# Recognition of a holo-[acyl-carrier-protein] synthase by a helical minibinder

The target, holo-[acyl-carrier-protein] synthase from Candidatus Woesebacteria bacterium RBG_13_34_9: MQIKIGVDIVYIPKFERSIKRGGKSFLRRIFNESELKSLDIFHLAGIFAVKEAIMKTSLVPTGEWKIIEVKYKKSGKPFIALSNTLLLKIQNVDVSISHDGEYALASALVIFKNKAS

The starting binder, 67 residues long: QIDKELFLILAEFLRELRKELLEEVRELRRRGEGGDDDEEELQEYVEEMDEEAQKEVDKIVKEFENQ

This is the structural model for those sequences.
Amino acid sequence: MQIKIGVDIVYIPKFERSIKRGGKSFLRRIFNESELKSLDIFHLAGIFAVKEAIMKTSLVPTGEWKIIEVKYKKSGKPFIALSNTLLLKIQNVDVSISHDGEYALASALVIFKNKAS
Amino acid sequence: QIDKELFLILAEFLRELRKELLEEVRELRRRGEGGDDDEEELQEYVEEMDEEAQKEVDKIVKEFENQ
């Protein structure tokens, strides 16, 4: 059984400057269309933090932002949508997002299947 | 059974780690609001917190995998 954990902290003013510099092409490179229904910067920073945390687990290749789709349960809890191919590799995945002031925090816990890795 | 127990233990560890990071973030927020540090300094502290937190989780995972 292989365990991977990623954590990430986003300083939102820095993230906002990256959006201003890169414009719509920056947004489209990182976010899926479903994630752009709201352009609230705190919301987008949380999604970005989750994607960075997932990349630190090596579940997806670095820079492949759009393979990860962040969704929310009715409770408000975030989860990630993954392809069937990736789902076959994992036993469990958990993500979380927290916000405080100008900061977003995310964590990702991935447990890979013993036989699939 | 063991997989569920390990998942719950690690989820609780991450919850405690996030609580600690949020306390550090509150300090950065206070320093930024007080004018003690500029945005570049705050970004540097965030990068340091990121790096140290990731080192800590990598160490814990390695210890579990060596058991």

The site lay mainly on the target's β-strands. It combined aliphatic residues (Ile3, Ile5, Val7, Ile9, Leu105, Leu109, Ile111) with Tyr11, Tyr103 and polar groups such as Asp94, Ser96 and Asp100. The binder laid two helices across it. All structures and binding effects described here were computed, not measured.

Variant 1. The variant with valine in place of Leu10, aspartate in place of Arg26 and isoleucine in place of Glu39 showed reduced predicted binding relative to the starting design. The binder adopted a different pose. Val10 lost the target's Ile3 and only grazed Leu109, while salt bridges to the target's Asp100 and Arg17 disappeared. Ile39 rested on the target's Tyr103, apparently too little compensation.

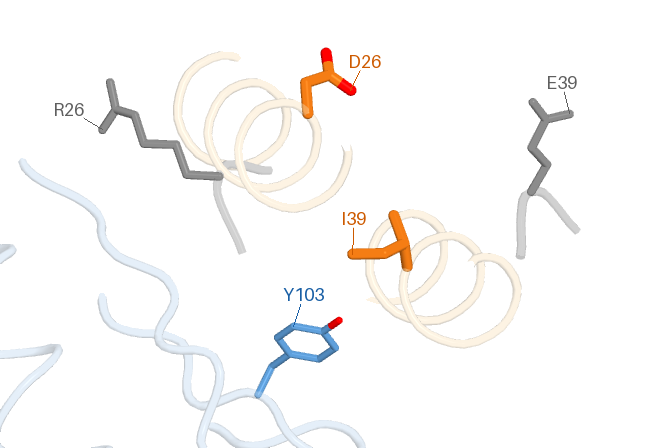
Binder mutations Glu39Ile and Arg26Asp near target Tyr103, with the old binder laid onto the new pose, old side chains gray, new ones orange and target residues blue. In every panel, a dashed line is a polar contact in that particular model; only those that persist from model to model count as bonds in the text.

Variant 2. With leucine in place of Phe7, aspartate in place of Leu10 and glutamate in place of Leu17, the binder was expected to bind far less tightly. No reliable pose emerged. Phe7 had covered the target's Asn92, Asp94, Leu109 and Ile111, and Leu10 its Ile3 and Leu109. Shrinking the former and charging the latter plausibly spoiled this largely hydrophobic patch.

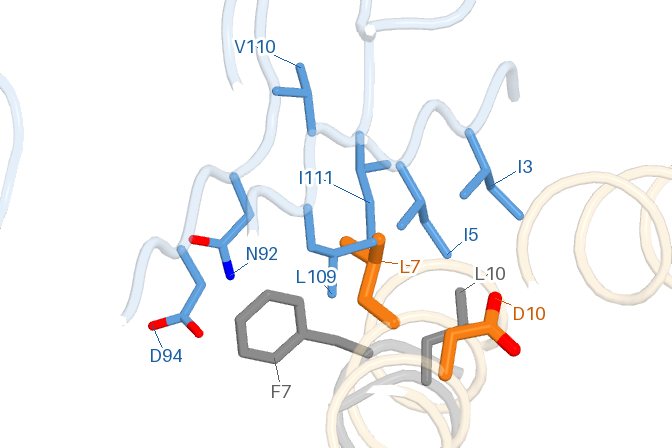
Phe7Leu and Leu10Asp, laid onto the earlier pose, with target Ile3, Leu109 and Ile111.

Variant 3. The short version for isoleucine in place of Leu21 and asparagine in place of Leu28: likely much worse binding. The binder could not be placed with confidence. Leu21 had lain against the target's Ile9 and Leu105, and Leu28 against its Tyr103. Altered branching or added polarity may have loosened that fit.

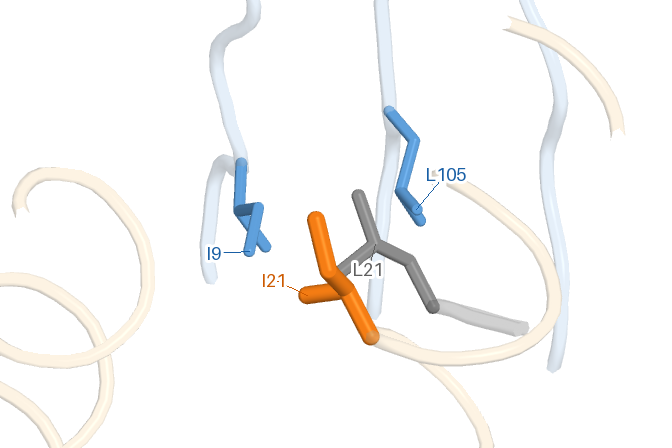
Leu21Ile with target Ile9 and Leu105.

Variant 4. There was reason to expect that isoleucine in place of Val25 made binding stronger. Valine had met only the target's Tyr103; isoleucine, one carbon larger, also reached Leu105, probably filling spare hydrophobic space. The pose shifted, giving up some packing elsewhere but pairing binder Asp36 with target Arg17 and binder Glu39 with target Lys14. This variant became the current lead.

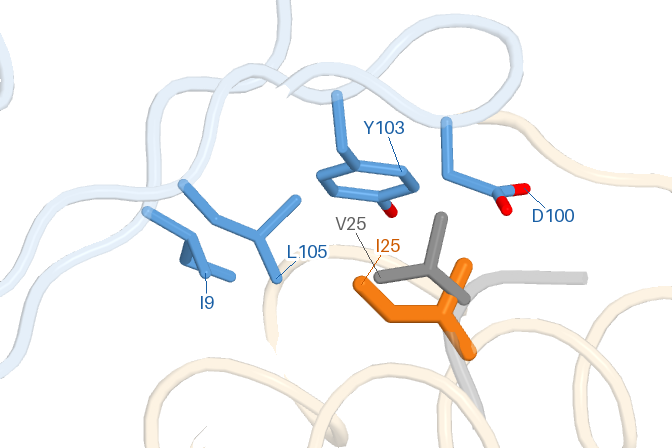
Val25Ile with target Ile9, Asp100, Tyr103 and Leu105.

Variant 5. The variant with glutamate in place of Asp3 and leucine in place of Ile25 showed weaker predicted binding than the current lead. Glu3 kept the hydrogen bond to the target's Gln91 and added contact with its Met1. Leu25, however, lost the target's Leu105, and the pose shifted.

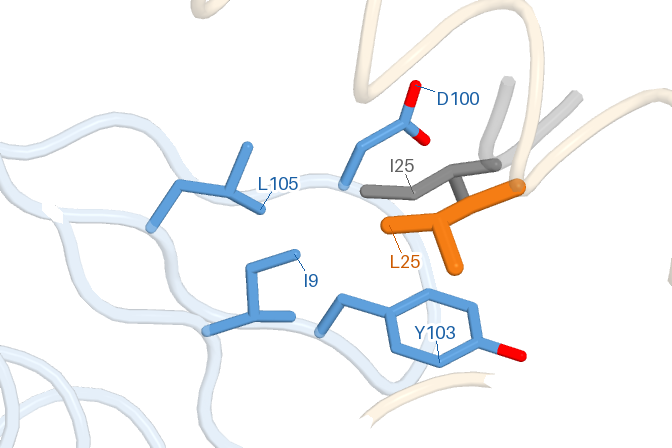
Ile25Leu with target Ile9, Asp100, Tyr103 and Leu105.

Variant 6. With leucine in place of Ile25 as the sole mutation, the binder was expected to bind less tightly. Leucine again touched the target's Tyr103 but not Leu105, and the salt bridge from binder Arg29 to target Asp100 lapsed. Because leucine and isoleucine are isomers, shape rather than size seemed to decide the fit.

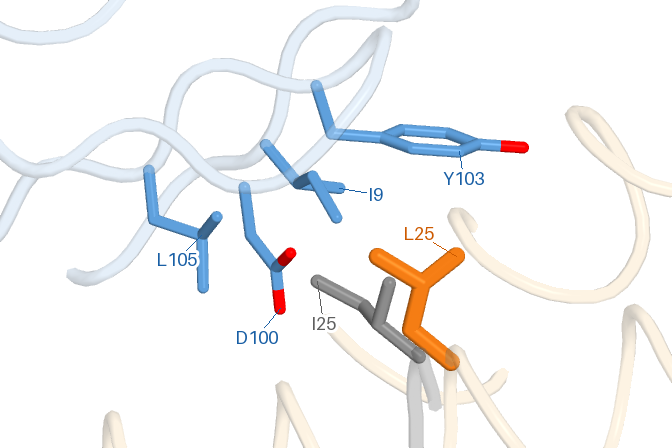
Ile25Leu alone, with target Tyr103 and Leu105.

Variant 7. The short version for threonine in place of Arg18, leucine in place of Asp38 and tryptophan in place of Leu42: likely much worse binding. Thr18 exchanged hydrogen bonds to the target's Ser96 and Ser107 for packing on Val7 and Leu105. Leu38 made no lasting contact. Trp42, perhaps too bulky, lost the target's Ile9 and merely brushed Tyr103. The individual effects could not be separated.

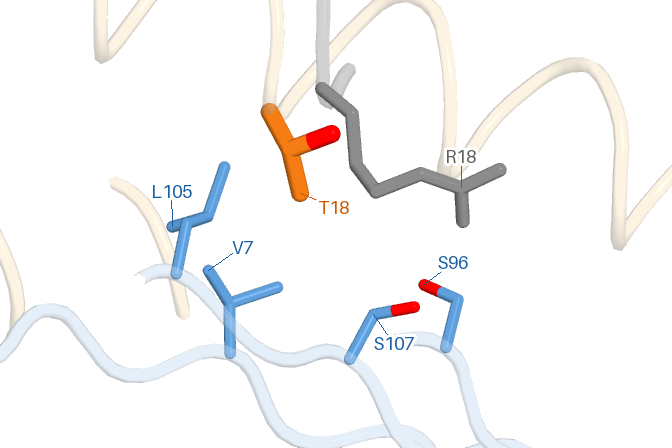
Arg18Thr with target Val7, Ser96, Leu105 and Ser107.

Variant 8. There was reason to expect that tryptophan in place of Phe7, together with glutamine in place of Arg18, made binding much weaker. The model gave no dependable pose. The larger ring may not have fitted beside the target's Leu109 and Ile111, although the loss of arginine's reach to its Ser96 and Ser107 could also have contributed.

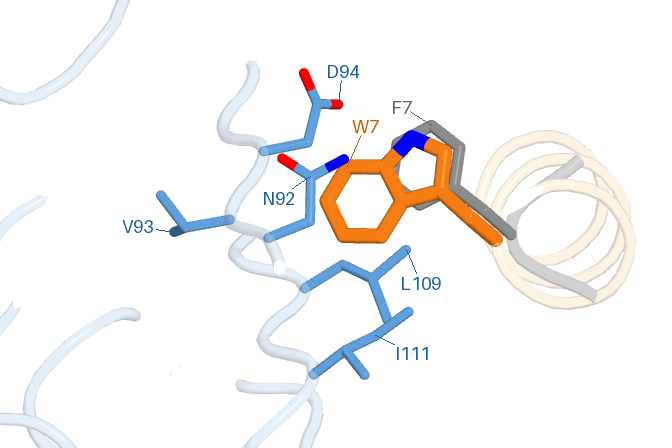
Phe7Trp with target Asn92, Asp94, Leu109 and Ile111.

Variant 9. The variant with phenylalanine in place of Leu6, glutamate in place of Gln43 and methionine in place of Gln54 showed sharply reduced predicted binding. Its placement was uncertain. Leu6 had touched the target's Met1 and Ile3. Gln43 had hydrogen-bonded to the target backbone at Ile9, and Gln54 at Ile3 and Ile5. An amide can both donate and accept such bonds, a capacity neither replacement shared.

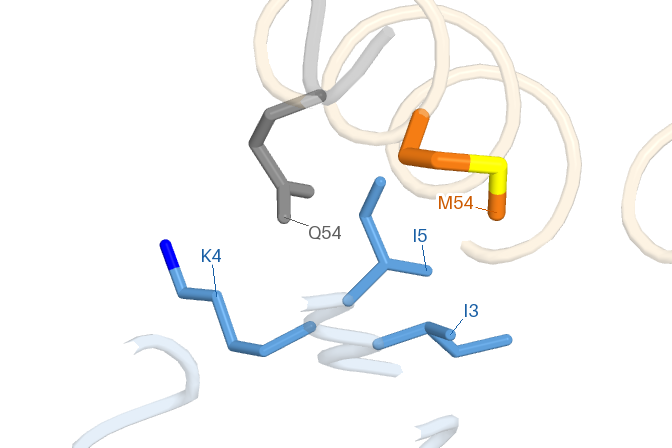
Gln54Met, laid onto the earlier pose, with target Ile3, Lys4 and Ile5.

Variant 10. With tryptophan in place of Asp36, the binder was expected to bind less tightly. The salt bridge to the target's Arg17 vanished, and the ring found no steady partner. A useful charge pair had apparently been surrendered with no packing in return at that position.

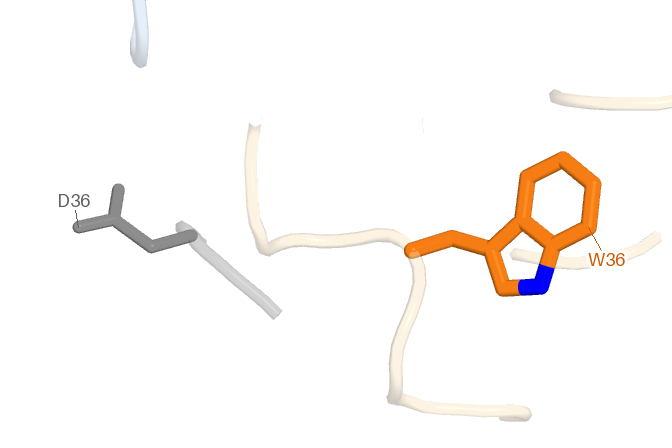
Asp36Trp, with the old binder laid onto the new pose and no target residue near enough to draw.

Variant 11. The short version for phenylalanine in place of Leu10 and glutamine in place of Glu39: likely much worse binding. No trustworthy pose was found. The ring may have crowded the target's Ile3 and Leu109. Glutamine also removed the charge that had paired with the target's Lys14, but its share of the loss was unknown.

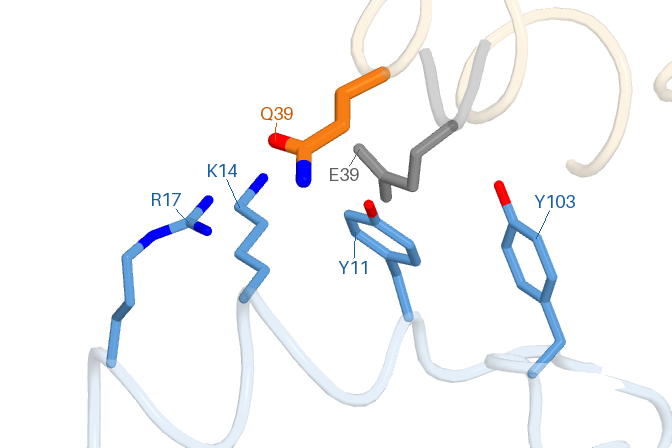
Glu39Gln, laid onto the earlier pose, with target Tyr11, Lys14, Arg17 and Tyr103.

Variant 12. There was reason to expect that tyrosine in place of Glu39 and serine in place of Asp50 made binding much weaker. The binder settled differently, and neither new residue held on to the target. Tyrosine was possibly too large to sit by the target's Tyr11 and Tyr103, and serine too short to repeat aspartate's hydrogen bond to the Val7 backbone.

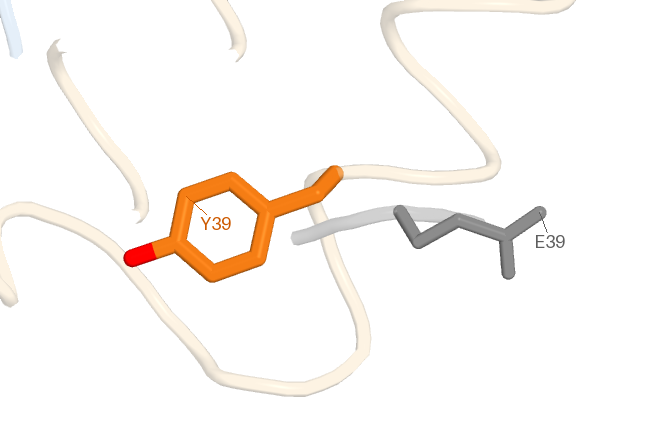
Glu39Tyr, with the old binder laid onto the new pose and no target residue near enough to draw.

Variant 13. The variant with leucine in place of Gln43 showed greatly reduced predicted binding. It yielded no convincing pose. Glutamine had both packed against the target's Ile9 and hydrogen-bonded to its backbone. Leucine could offer only packing, which suggested that the polar amide mattered here.

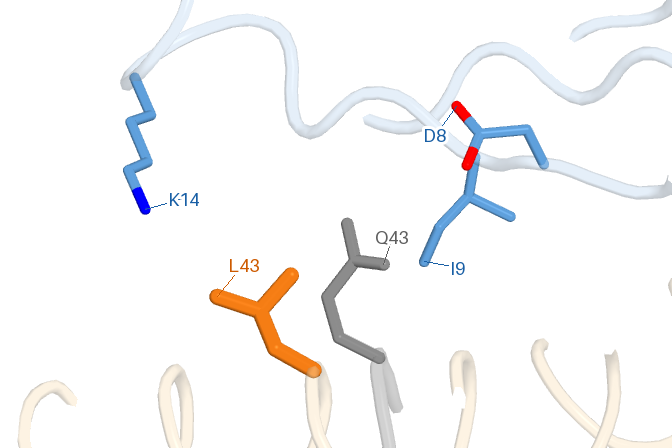
Gln43Leu, laid onto the earlier pose, with target Asp8, Ile9 and Lys14.

Variant 14. With histidine in place of Gln1 and alanine in place of Glu39, the binder was expected to bind more tightly. His1 only skimmed the target's Gln91. Ala39 gave up the salt bridge to the target's Lys14 yet still packed on Tyr11 and Tyr103, and binder Val46 gained contact with target Asp8. A small side chain may have let the helix sit closer, though neither mutation was tested alone. Both passed into the current lead.

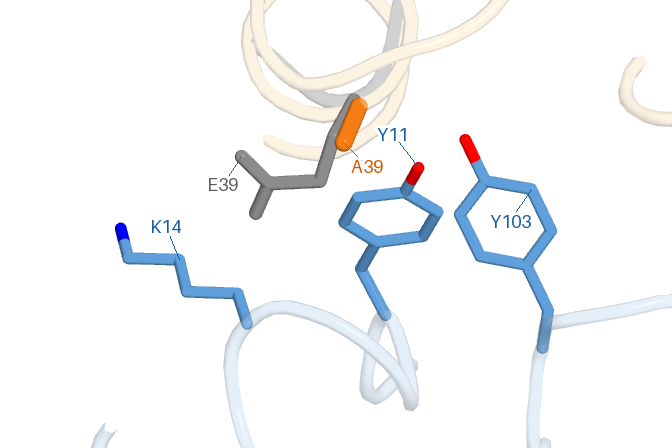
Glu39Ala with target Tyr11, Lys14 and Tyr103.

Variant 15. The short version for tyrosine in place of Leu17, valine in place of Leu22 and asparagine in place of Glu65: likely much worse binding. Tyr17 packed more fully on the target's Val7, Val22 kept Asp100 but lost Leu105, and Asn65 made no stable contact. Binder Leu42 also left target Ile9, while binder Asp50 gained a salt bridge to target Lys56. These mixed changes did not explain so large a drop.

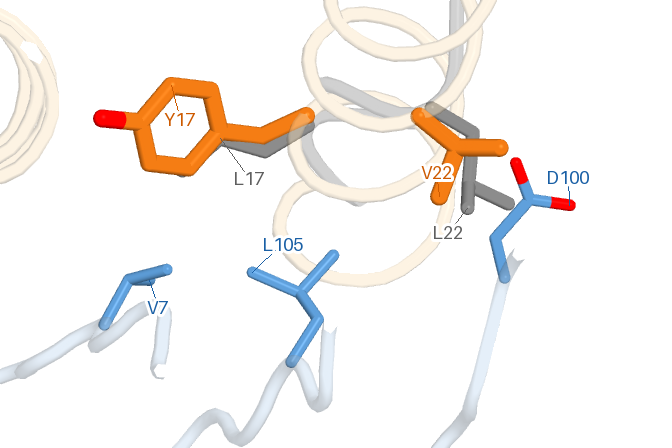
Leu22Val and Leu17Tyr with target Val7, Asp100 and Leu105.

Variant 16. There was reason to expect that glutamate in place of Asp36 made binding much weaker. No pose could be assigned confidently, although the charge that had paired with the target's Arg17 was preserved. Side-chain length may have mattered, but the contacts left the severity unexplained.

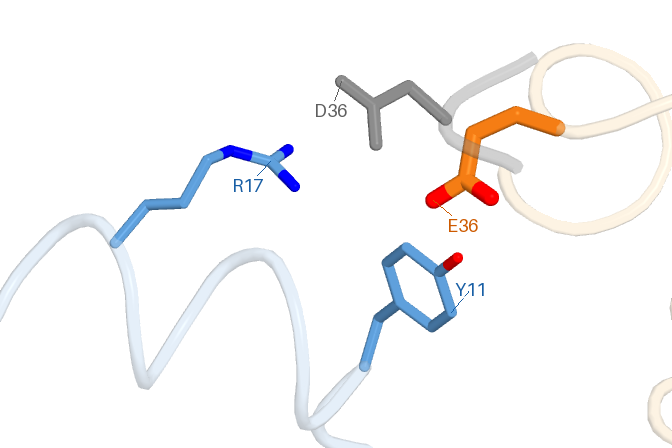
Asp36Glu, laid onto the earlier pose, with target Tyr11 and Arg17.

Variant 17. The variant with glutamine in place of Ala11, valine in place of Arg18 and isoleucine in place of Leu22 showed improved predicted binding. Where alanine had only grazed the target's Leu109, Gln11 hydrogen-bonded to Asp94. Val18 gave up the bonds to the target's Ser96 and Ser107, retaining only light contact, and Ile22 kept Asp100 but lost Leu105. The new hydrogen bond was a plausible, unproven source of the gain. All three mutations joined the current lead.

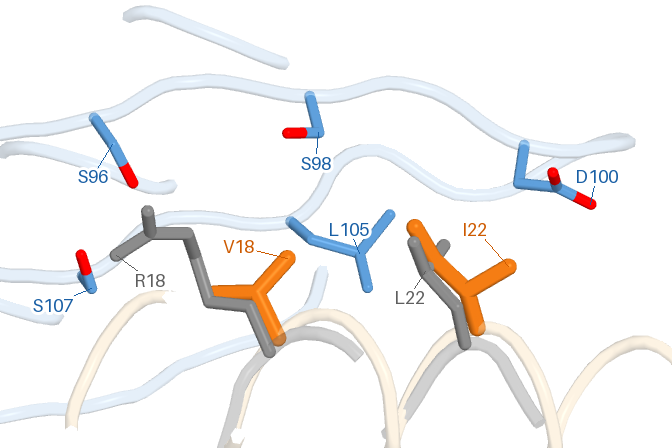
Arg18Val and Leu22Ile with target Ser96, Ser98, Asp100, Leu105 and Ser107.

Variant 18. With aspartate in place of Glu65, the binder was expected to bind about as tightly. Glutamate had scarcely reached the target's Met1, and aspartate made no persistent contact, so this peripheral position probably contributed little. The current lead was retained.

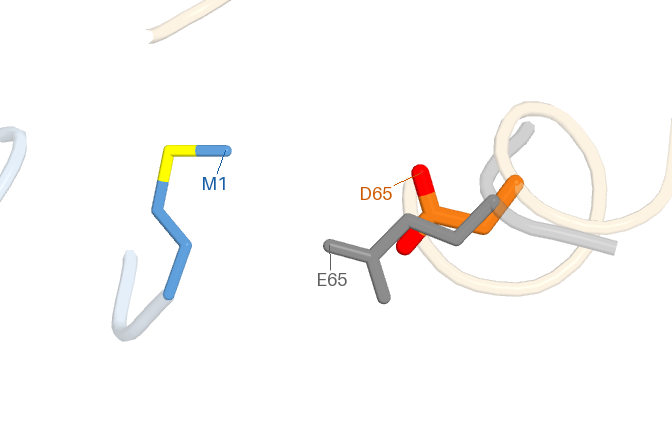
Glu65Asp with target Met1.

Variant 19. The short version for tyrosine in place of Leu10: likely much worse binding. Tyrosine still packed on the target's Ile3 and Leu109, but binder Ile2 lost its hold on the target's Met1, Gln91 and Ile111 as nearby contacts rearranged. The larger ring may have displaced this end of the binder.

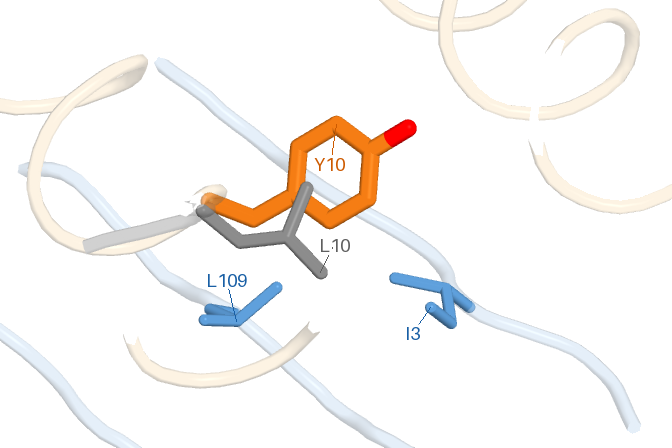
Leu10Tyr with target Ile3 and Leu109.

The best design overall was variant 17, which carried His1, Gln11, Val18, Ile22, Ile25 and Ala39. Its interface was modelled with confidence, and its predicted binding was far better than that of the starting design.

Its sequence: HIDKELFLILQEFLRELVKELIEEIRELRRRGEGGDDDAEELQEYVEEMDEEAQKEVDKIVKEFENQ

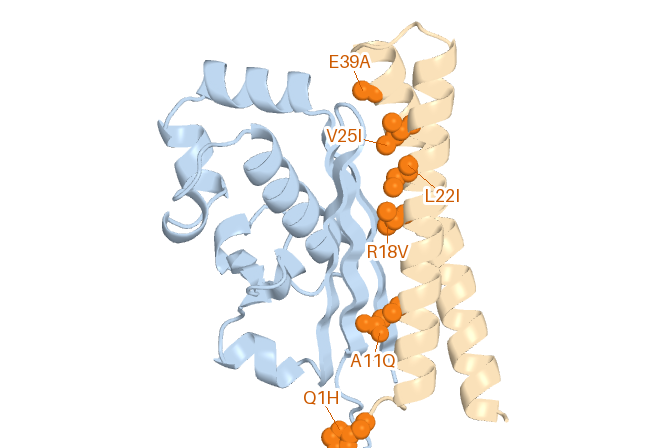
The final complex, with the target pale blue, the binder pale orange and side chains that differ from the start as orange spheres.

The predictions favored closely fitted hydrophobic side chains over the target's strands. Binder Phe7, Leu10 and Leu14 covered the patch around target Leu109, with leucine preferred at position 10 in every comparison. At position 25, isoleucine spanned target Tyr103 and Leu105, as valine and leucine did not. Binder Leu21, Leu42, Val46, Val57 and Val61 completed the nonpolar face.

Among polar groups, the predictions favored glutamine at binder position 43, which finally bonded to target Asp8, and aspartate at 36, opposite target Arg17. The best design also kept Asp50 and Gln54 against the target backbone, and Arg26 and Arg29 against target Asp100. Gln11 and the small Ala39 were favored only in combination with other mutations, while Arg18 and Glu39 were replaceable despite their polar contacts. The changes to avoid, on these predictions, were an aromatic ring at binder position 10, leucine at 25 or 43, and larger side chains at 36, even with the charge preserved.